# Nanobody substitutions against a Cohnella minor capsid protein

Target, the Cohnella minor capsid protein: MLTTVDLINWLKPIVPYPYYGNEFRTDHPDGAAIVRITGGAAPDQWSNKVQPSFQVLVRGKPKGDGAAESIAWSLLSELHNLTEFKVGTQRVVHCTADQSTPFYLGQDENGRPIYSVNFDLIMQS

Starting nanobody, numbered sequentially: QVQLVESGGGLVQPGGSLRLSCAASGFTLSDNINSWVRQAPGEGFEWVSSIRRGTILYDGDSAKGRFTTSRDDAKNTLYLQMSNLQPEDTGVYYCATVQLGRFSGPTISWGQGTQVTVSS

Predicted complex (target, then binder):
């Protein structure tokens, strides 16, 4: 099964950054990213295909919008249209980005910018 | 076989400069993600930069813009130009390449590392 930990371990060598699961916490550095599995399309009743989605929220330091945006762009460019790879033990047929550009969500209460990038996977279990 | 050989490290005074080189063989650098990674004494690995083709994928904040990563495709060589070096930059600098191959997770190959020592 696909886990947030497997996604984090997969992402780290591709686009290095401090990644964490699900939630930002007060003990995380200002520049950090969270990874969330966001559901995806319903399972296909006639095949073993599953189509999970995941989101990465890239947070920068205060006034670090350019750096955070650059990480978000790297994720889009490196992950869009990857085919036939593994995340953990899970075989992934295809990864597509949901968007053409990073989606800016604004700043948190501490002035840290946040960008969202979202991906759809096709997996065969 | 994939080989990565770092060179250009040494002892330098604070404020000095070094250019590290990573000669690659057995594969084409531009097809992979290529990284500089450093390890200070007694600490874990810290990613310094990552590049693929002509695009910087990551540039670490700890260098504060003092380091520039580049690649010479004709020589199949990755470079790290370091300027205004400080004692906290002391460590072993490794070249790493990440292959996003079919039917596998990312495969990372490492060089032997080159020592950088910043001391007065």
């Amino acid at each position: 099964m696909l886990t947030t930990v497997d996604l984090i371990n997969w992402l780290k060598p591709i686009v290095p950054y401090p990644y964490y699961g699900n939630e930002f916490r007060t003990d995380h550095p200002d520049g950090a990213a969270i990874v969330r599995i966001t559901g995806g399309a319903a399972p296909d009743q006639w095949s073993n295909k599953v189509q999970p989605s995941f989101q990465v929220l890239v947070r920068g330091k205060p006034k670090g919008d350019g750096a955070a945006e650059s990480i978000a762009w790297s994720l889009l460019s490196e992950l869009h249209n990857l085919t036939e790879f593994k995340v953990g033990t899970q075989r992934v047929v295809h990864c597509t980005a949901d968007q053409s550009t990073p989606f800016y969500l604004g700043q948190d209460e501490n002035g840290r910018p946040i960008y969202s990038v979202n991906f759809d996977l096709i997996m065969q279990s | 076989q994939v080989q990565l050989v770092e060179s250009g490290g040494g002892l330098v005074q604070p404020g000095g400069s070094l250019r590290l080189s990573c000669a690659a063989s057995g594969f084409t650098l531009s097809d992979n993600i290529n990284s500089w990674v450093r390890q200070a004494p007694g600490e874990g690995f810290e990613w310094v930069s990552s590049i693929r083709r002509g695009t910087i994928l990551y540039d670490g904040d700890s260098a504060k813009g003092r380091f520039t990563t580049s690649r010479d495709d004709a020589k199949n060589t990755l470079y790290l130009q370091m300027s205004n070096l400080q004692p906290e930059d002391t460590g072993v600098y490794y070249c790493a390449t990440v292959q996003l191959g079919r039917f596998s997770g990312p495969t990372i190959s490492w060089g032997q590392g080159t020592q950088v020592t910043v001391s007065s």

All structures and binding outcomes here are computed, not measured.

## Aspartate in place of Ser50, isoleucine in place of Gly101, phenylalanine in place of Ile108

The binder's Ser50 rests against target Pro16, Ile108 meets target Pro13, and Gly101 grazes target Glu84 and Phe85. Checked in silico, this mutant looks like a major downgrade. It has no reliable placement, and the substitutions can't be judged separately.

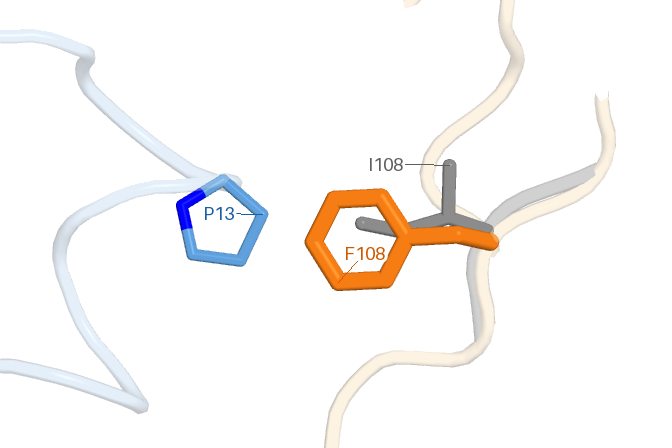
Phenylalanine in place of Ile108 near target Pro13, overlaid on the earlier pose, with the old side chain gray, the new orange and the target blue. The close-ups each come from a single predicted structure, whose polar contacts are dashed; the discussion ignores those that don't recur across predictions.

## Aspartate in place of Gly54

Gly54, in CDR2, makes no lasting target contact. This mutant is a drop, predicted to bind far worse. No convincing complex forms, which the contacts don't explain.

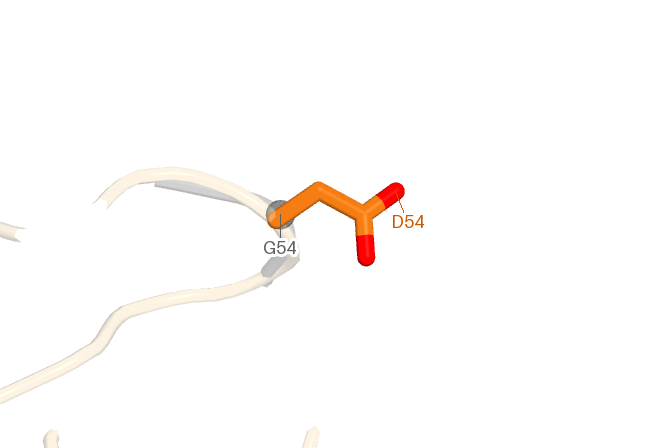
Aspartate in place of Gly54 on the earlier pose, with no target residue nearby.

## Tryptophan in place of Phe103

Phe103, in CDR3, lies against target Glu84 and Arg91 and hydrogen-bonds to Glu84, backbone to backbone. Predicted affinity is much higher, making this mutant the current lead.

Tryptophan keeps those contacts and also reaches target Val92 and Val93, so its larger ring probably buries more nonpolar surface. Binder Arg102 gains a salt bridge to Glu84, while binder Tyr58 loses touch with target Ile71.

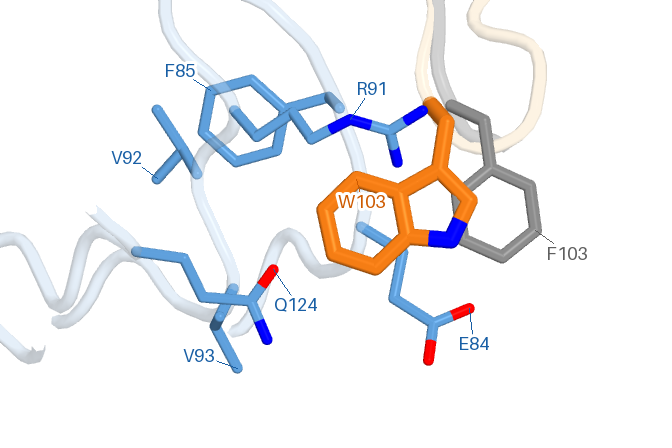
Tryptophan in place of Phe103 beside target Glu84, Arg91, Val92 and Val93.

## Leucine in place of Ile33

Ile33, in CDR1, sits against target Ile14. With leucine, predicted affinity falls sharply, and the binding mode becomes uncertain. Both residues are hydrophobic and equal in size, so isoleucine's particular shape may matter.

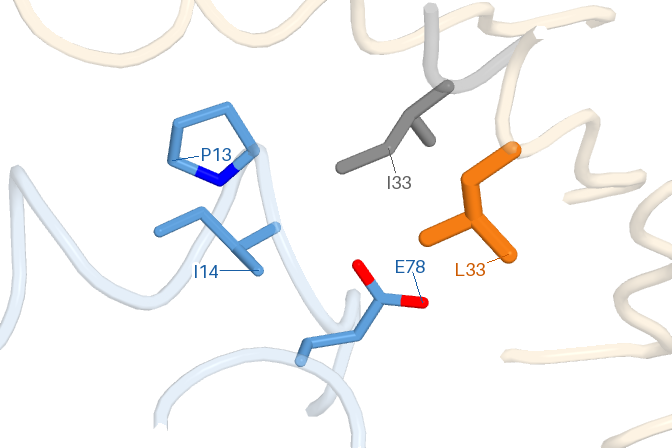
Leucine in place of Ile33, with target Pro13, Ile14 and Glu78.

## Lysine in place of Tyr58

Tyr58, in CDR2, leans on target Pro16. Modelled with lysine, the binder looks much weaker and finds no dependable pose. Aromatic rings stack well on proline, and a flexible, charged chain is probably a poor stand-in.

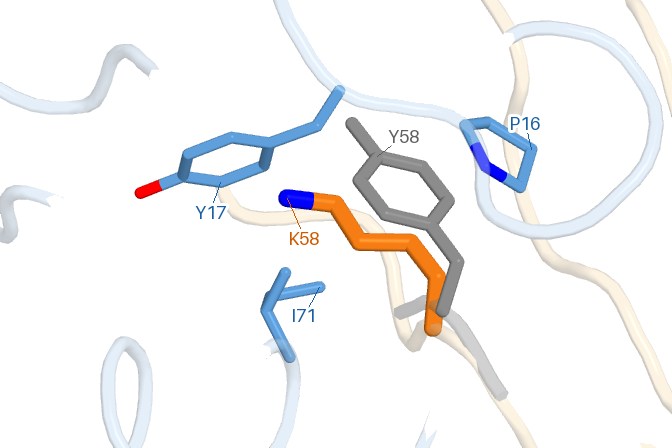
Lysine in place of Tyr58 on the earlier pose, near target Pro16, Tyr17 and Ile71.

## Arginine in place of Ile56, glutamine in place of Gly101, isoleucine in place of Arg102

Binder Ile56 brushes target Ser74 and Gly101 brushes target Glu84, against which Arg102 packs and forms its salt bridge. This mutant is out, with far poorer predicted binding and no trustworthy pose. Isoleucine cannot pair with Glu84's charge, though the other substitutions may also contribute.

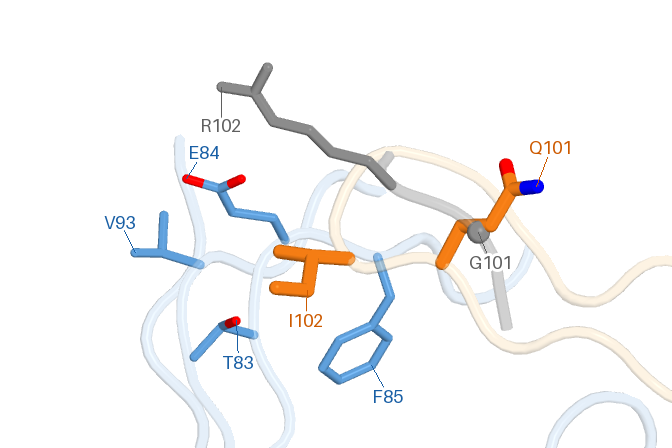
Isoleucine in place of Arg102 and glutamine in place of Gly101 on the earlier pose, near target Glu84 and Phe85.

## Aspartate in place of Gly101

Binder Gly101 only skims target Glu84. Against the current lead, computed affinity is much lower, and the complex is poorly defined. Charge repulsion is possible, but the isoleucine and glutamine mutants also fare badly, albeit alongside other substitutions. The loop may need glycine's small size or backbone freedom.

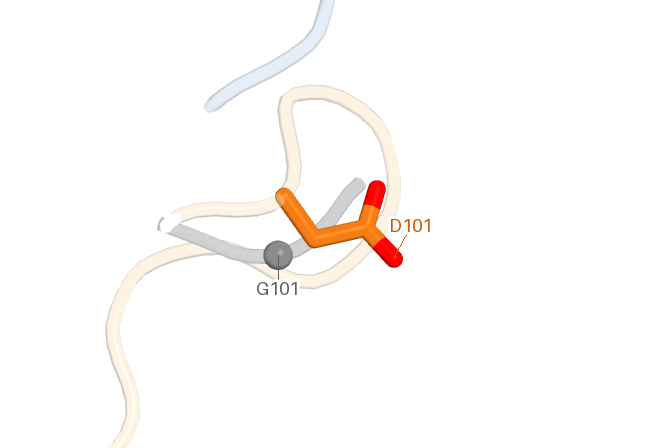
Aspartate in place of Gly101 on the earlier pose, with no target residue close enough to draw.

## Tyrosine in place of Asn32, aspartate in place of Gly54, proline in place of Gly105

Binder Asn32 and Gly54 have no regular target contact, and Gly105 lightly touches target Lys86. With these substitutions, expected affinity decreases steeply.

Pro105 packs against Lys86, while Tyr32 and Asp54 stay unengaged. Proline might strain the backbone beside binder Ser104, which hydrogen-bonds to Lys86, but its effect isn't isolated.

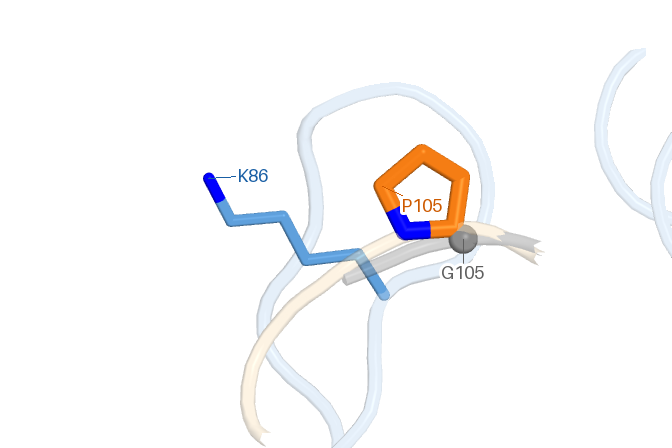
Proline in place of Gly105 beside target Lys86.

## Tyrosine in place of Asn32, aspartate in place of Gly54, glutamate in place of Gln99

None of these binder residues consistently touches the target. In silico, the combination looks like an upgrade, and it becomes the current lead, retaining Trp103.

The new side chains don't engage the target either, though binder Arg52 now packs against its salt-bridge partner, target Glu78. The effect may be indirect, and no single substitution can claim it. Asp54 does poorly alone in the starting design, so context seems to matter.

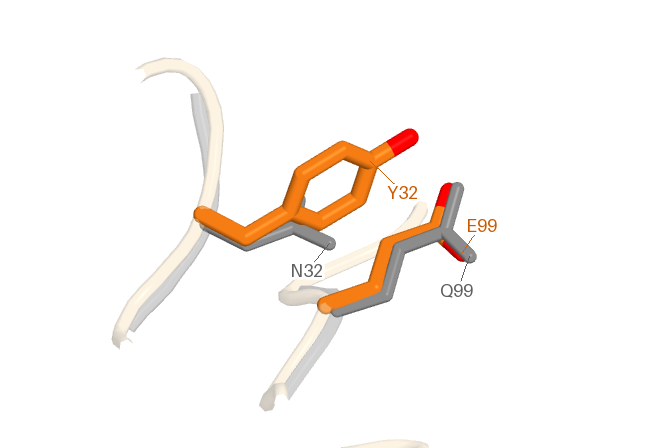
Tyrosine in place of Asn32 and glutamate in place of Gln99, with no target residue nearby.

## Isoleucine in place of Leu57

Leu57, in CDR2, packs against target Ser74 and Glu78 and makes a backbone hydrogen bond to Ser74. This mutant is a drop, modelled as binding far worse.

Ile57 merely grazes target Ile14, Ile71, Ser74 and Glu78, and the hydrogen bond disappears. Branching closer to the backbone probably keeps it from seating against the helix.

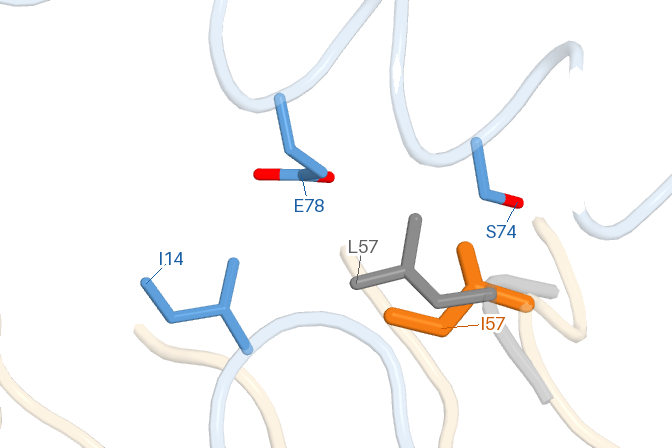
Isoleucine in place of Leu57, with target Ile14, Ser74 and Glu78.

## Valine in place of Ile33, glycine in place of Arg102, aspartate in place of Trp103

Binder Ile33 touches target Ile14, Arg102 pairs with target Glu84, and Trp103 covers target Glu84 and Arg91 through Val93. Predicted affinity comes out far below the current lead's, with no credible pose. Losing the salt bridge and the ring while adding negative charge near Glu84 could all contribute.

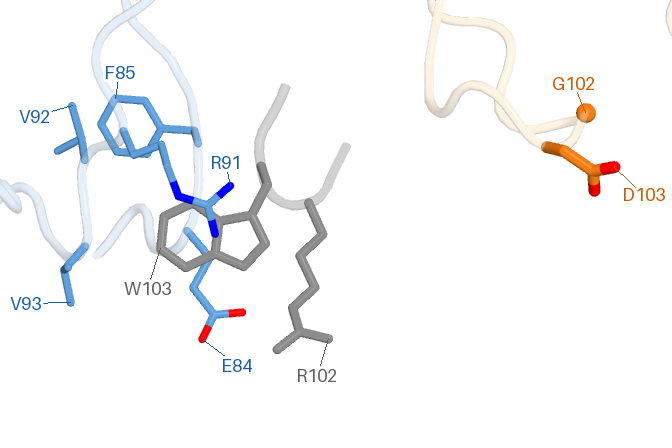
Aspartate in place of Trp103 and glycine in place of Arg102 on the earlier pose, by target Glu84, Arg91 and Val93.

## Leucine in place of Ile33, glutamine in place of Gly101, isoleucine in place of Trp103

In the current lead, Ile33 meets target Ile14, Gly101 skims target Glu84, and Trp103 spans the target's Arg91 to Val93 strand. After these substitutions, computed affinity plunges and the placement is unreliable. Isoleucine probably covers less of that strand, but Leu33 is already costly alone.

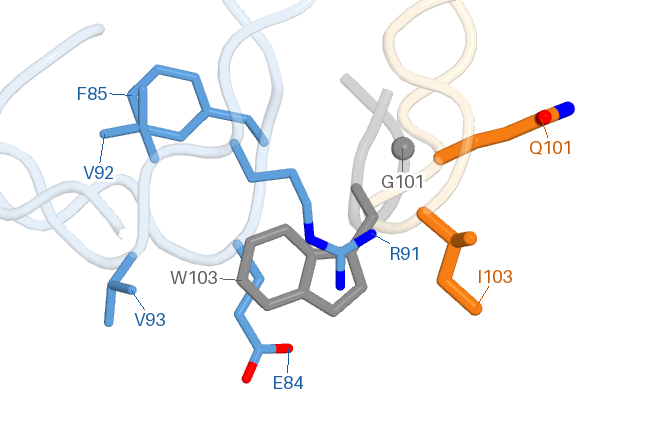
Isoleucine in place of Trp103 and glutamine in place of Gly101 on the earlier pose, by target Glu84, Arg91 and Val93.

## Phenylalanine in place of Ser50, glutamate in place of Arg52, valine in place of Pro106

Binder Ser50 touches target Pro16, Arg52 pairs with target Glu78, and Pro106 nestles against target Trp10, Pro13 and Ile14. The modelling points to a severe downgrade, without a settled pose. Glu52 would plausibly repel Glu78 and valine gives up proline's rigidity, though neither is tested alone.

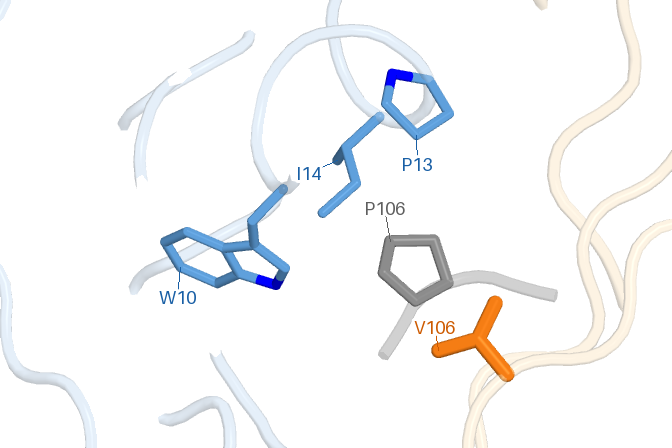
Valine in place of Pro106 on the earlier pose, beside target Trp10, Pro13 and Ile14.

## Valine in place of Ile33, tyrosine in place of Ser50, proline in place of Arg52

These binder residues contact target Ile14, Pro16 and Glu78, respectively. The mutant is no keeper, with much weaker predicted binding.

Tyr50 packs against target Val15, Pro16 and Ile71 and hydrogen-bonds to Ser74, while binder Arg53 takes over the Glu78 salt bridge. However, Val33 and Pro52 make only glancing contact, and binder Leu57 loses its hold on Ser74 and Glu78. CDR2 apparently rearranges at a cost the new contacts don't repay.

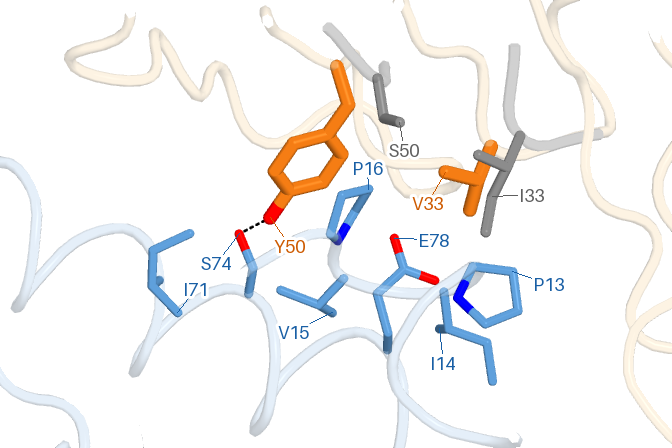
Tyrosine in place of Ser50 and valine in place of Ile33, with target Ile14, Pro16, Ile71 and Ser74.

## Histidine in place of Arg52, phenylalanine in place of Leu57, glycine in place of Pro106

Binder Arg52 and Leu57 hold the target helix at Ser74 and Glu78, and Pro106 sits by target Trp10. Relative to the current lead, expected affinity is far lower, and no clear pose emerges. Histidine is mostly uncharged, phenylalanine bulkier and glycine floppier, and any of these might be responsible.

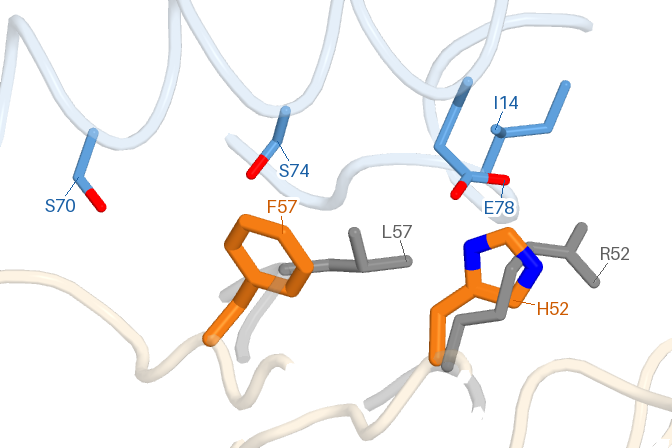
Phenylalanine in place of Leu57 and histidine in place of Arg52 on the earlier pose, near target Ser74 and Glu78.

## Alanine in place of Ser50

Ser50, in CDR2, lies against target Pro16. With alanine, predicted affinity holds about steady, so the current lead stays. Ala50 keeps the contact, suggesting the hydroxyl is dispensable.

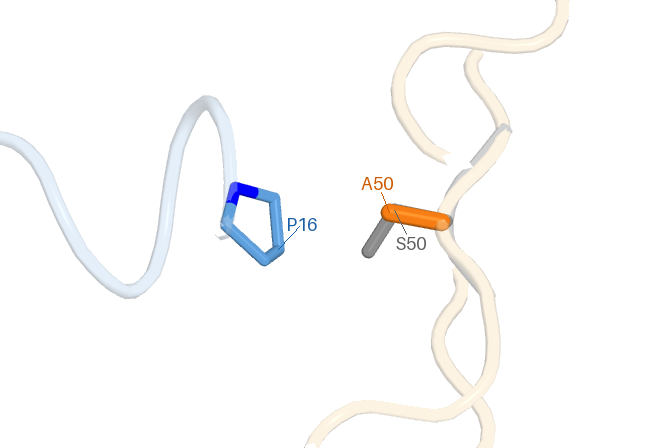
Alanine in place of Ser50 beside target Pro16.

## What this target wants from a binder

The best design carries Tyr32, Asp54, Glu99 and Trp103. It has a confidently modelled interface and is predicted to bind far better than the start.

Final sequence: QVQLVESGGGLVQPGGSLRLSCAASGFTLSDYINSWVRQAPGEGFEWVSSIRRDTILYDGDSAKGRFTTSRDDAKNTLYLQMSNLQPEDTGVYYCATVELGRWSGPTISWGQGTQVTVSS

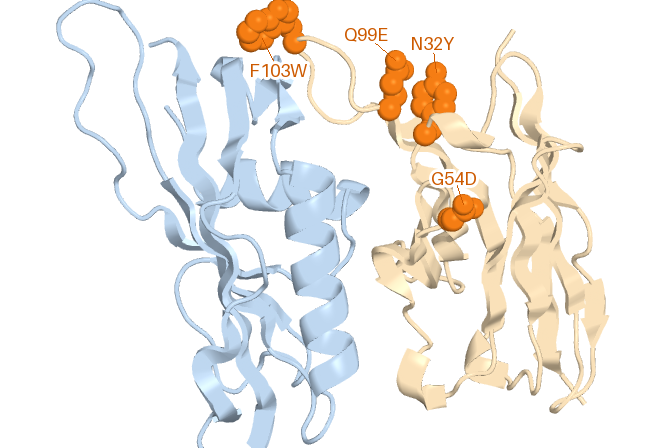
The final complex, with the target pale blue, the binder pale orange and the substituted side chains as orange spheres.

The predictions favor a large aromatic at binder position 103, with tryptophan covering target Arg91, Val92 and Val93. Beside it, binder residues 103 and 104 make backbone hydrogen bonds to target Glu84 and Lys86. Arginines at binder positions 52 and 102 complement target Glu78 and Glu84, although neither is replaced in isolation.

The target's nonpolar patch of Trp10, Pro13, Ile14 and Pro16 is met by binder Ile33, Trp47, Tyr58, Val98, Leu100, Pro106 and Ile108. The models favor close shape matching: isoleucine at binder position 33, leucine at 57 against target Ser74 and Glu78, a ring at 58, and serine or alanine at 50.

They argue against swapping leucine and isoleucine at 33 or 57, and against lysine at 58 or aspartate at 101. More tentatively, they disfavor any side chain at 101, bulk at 50 and proline at 105.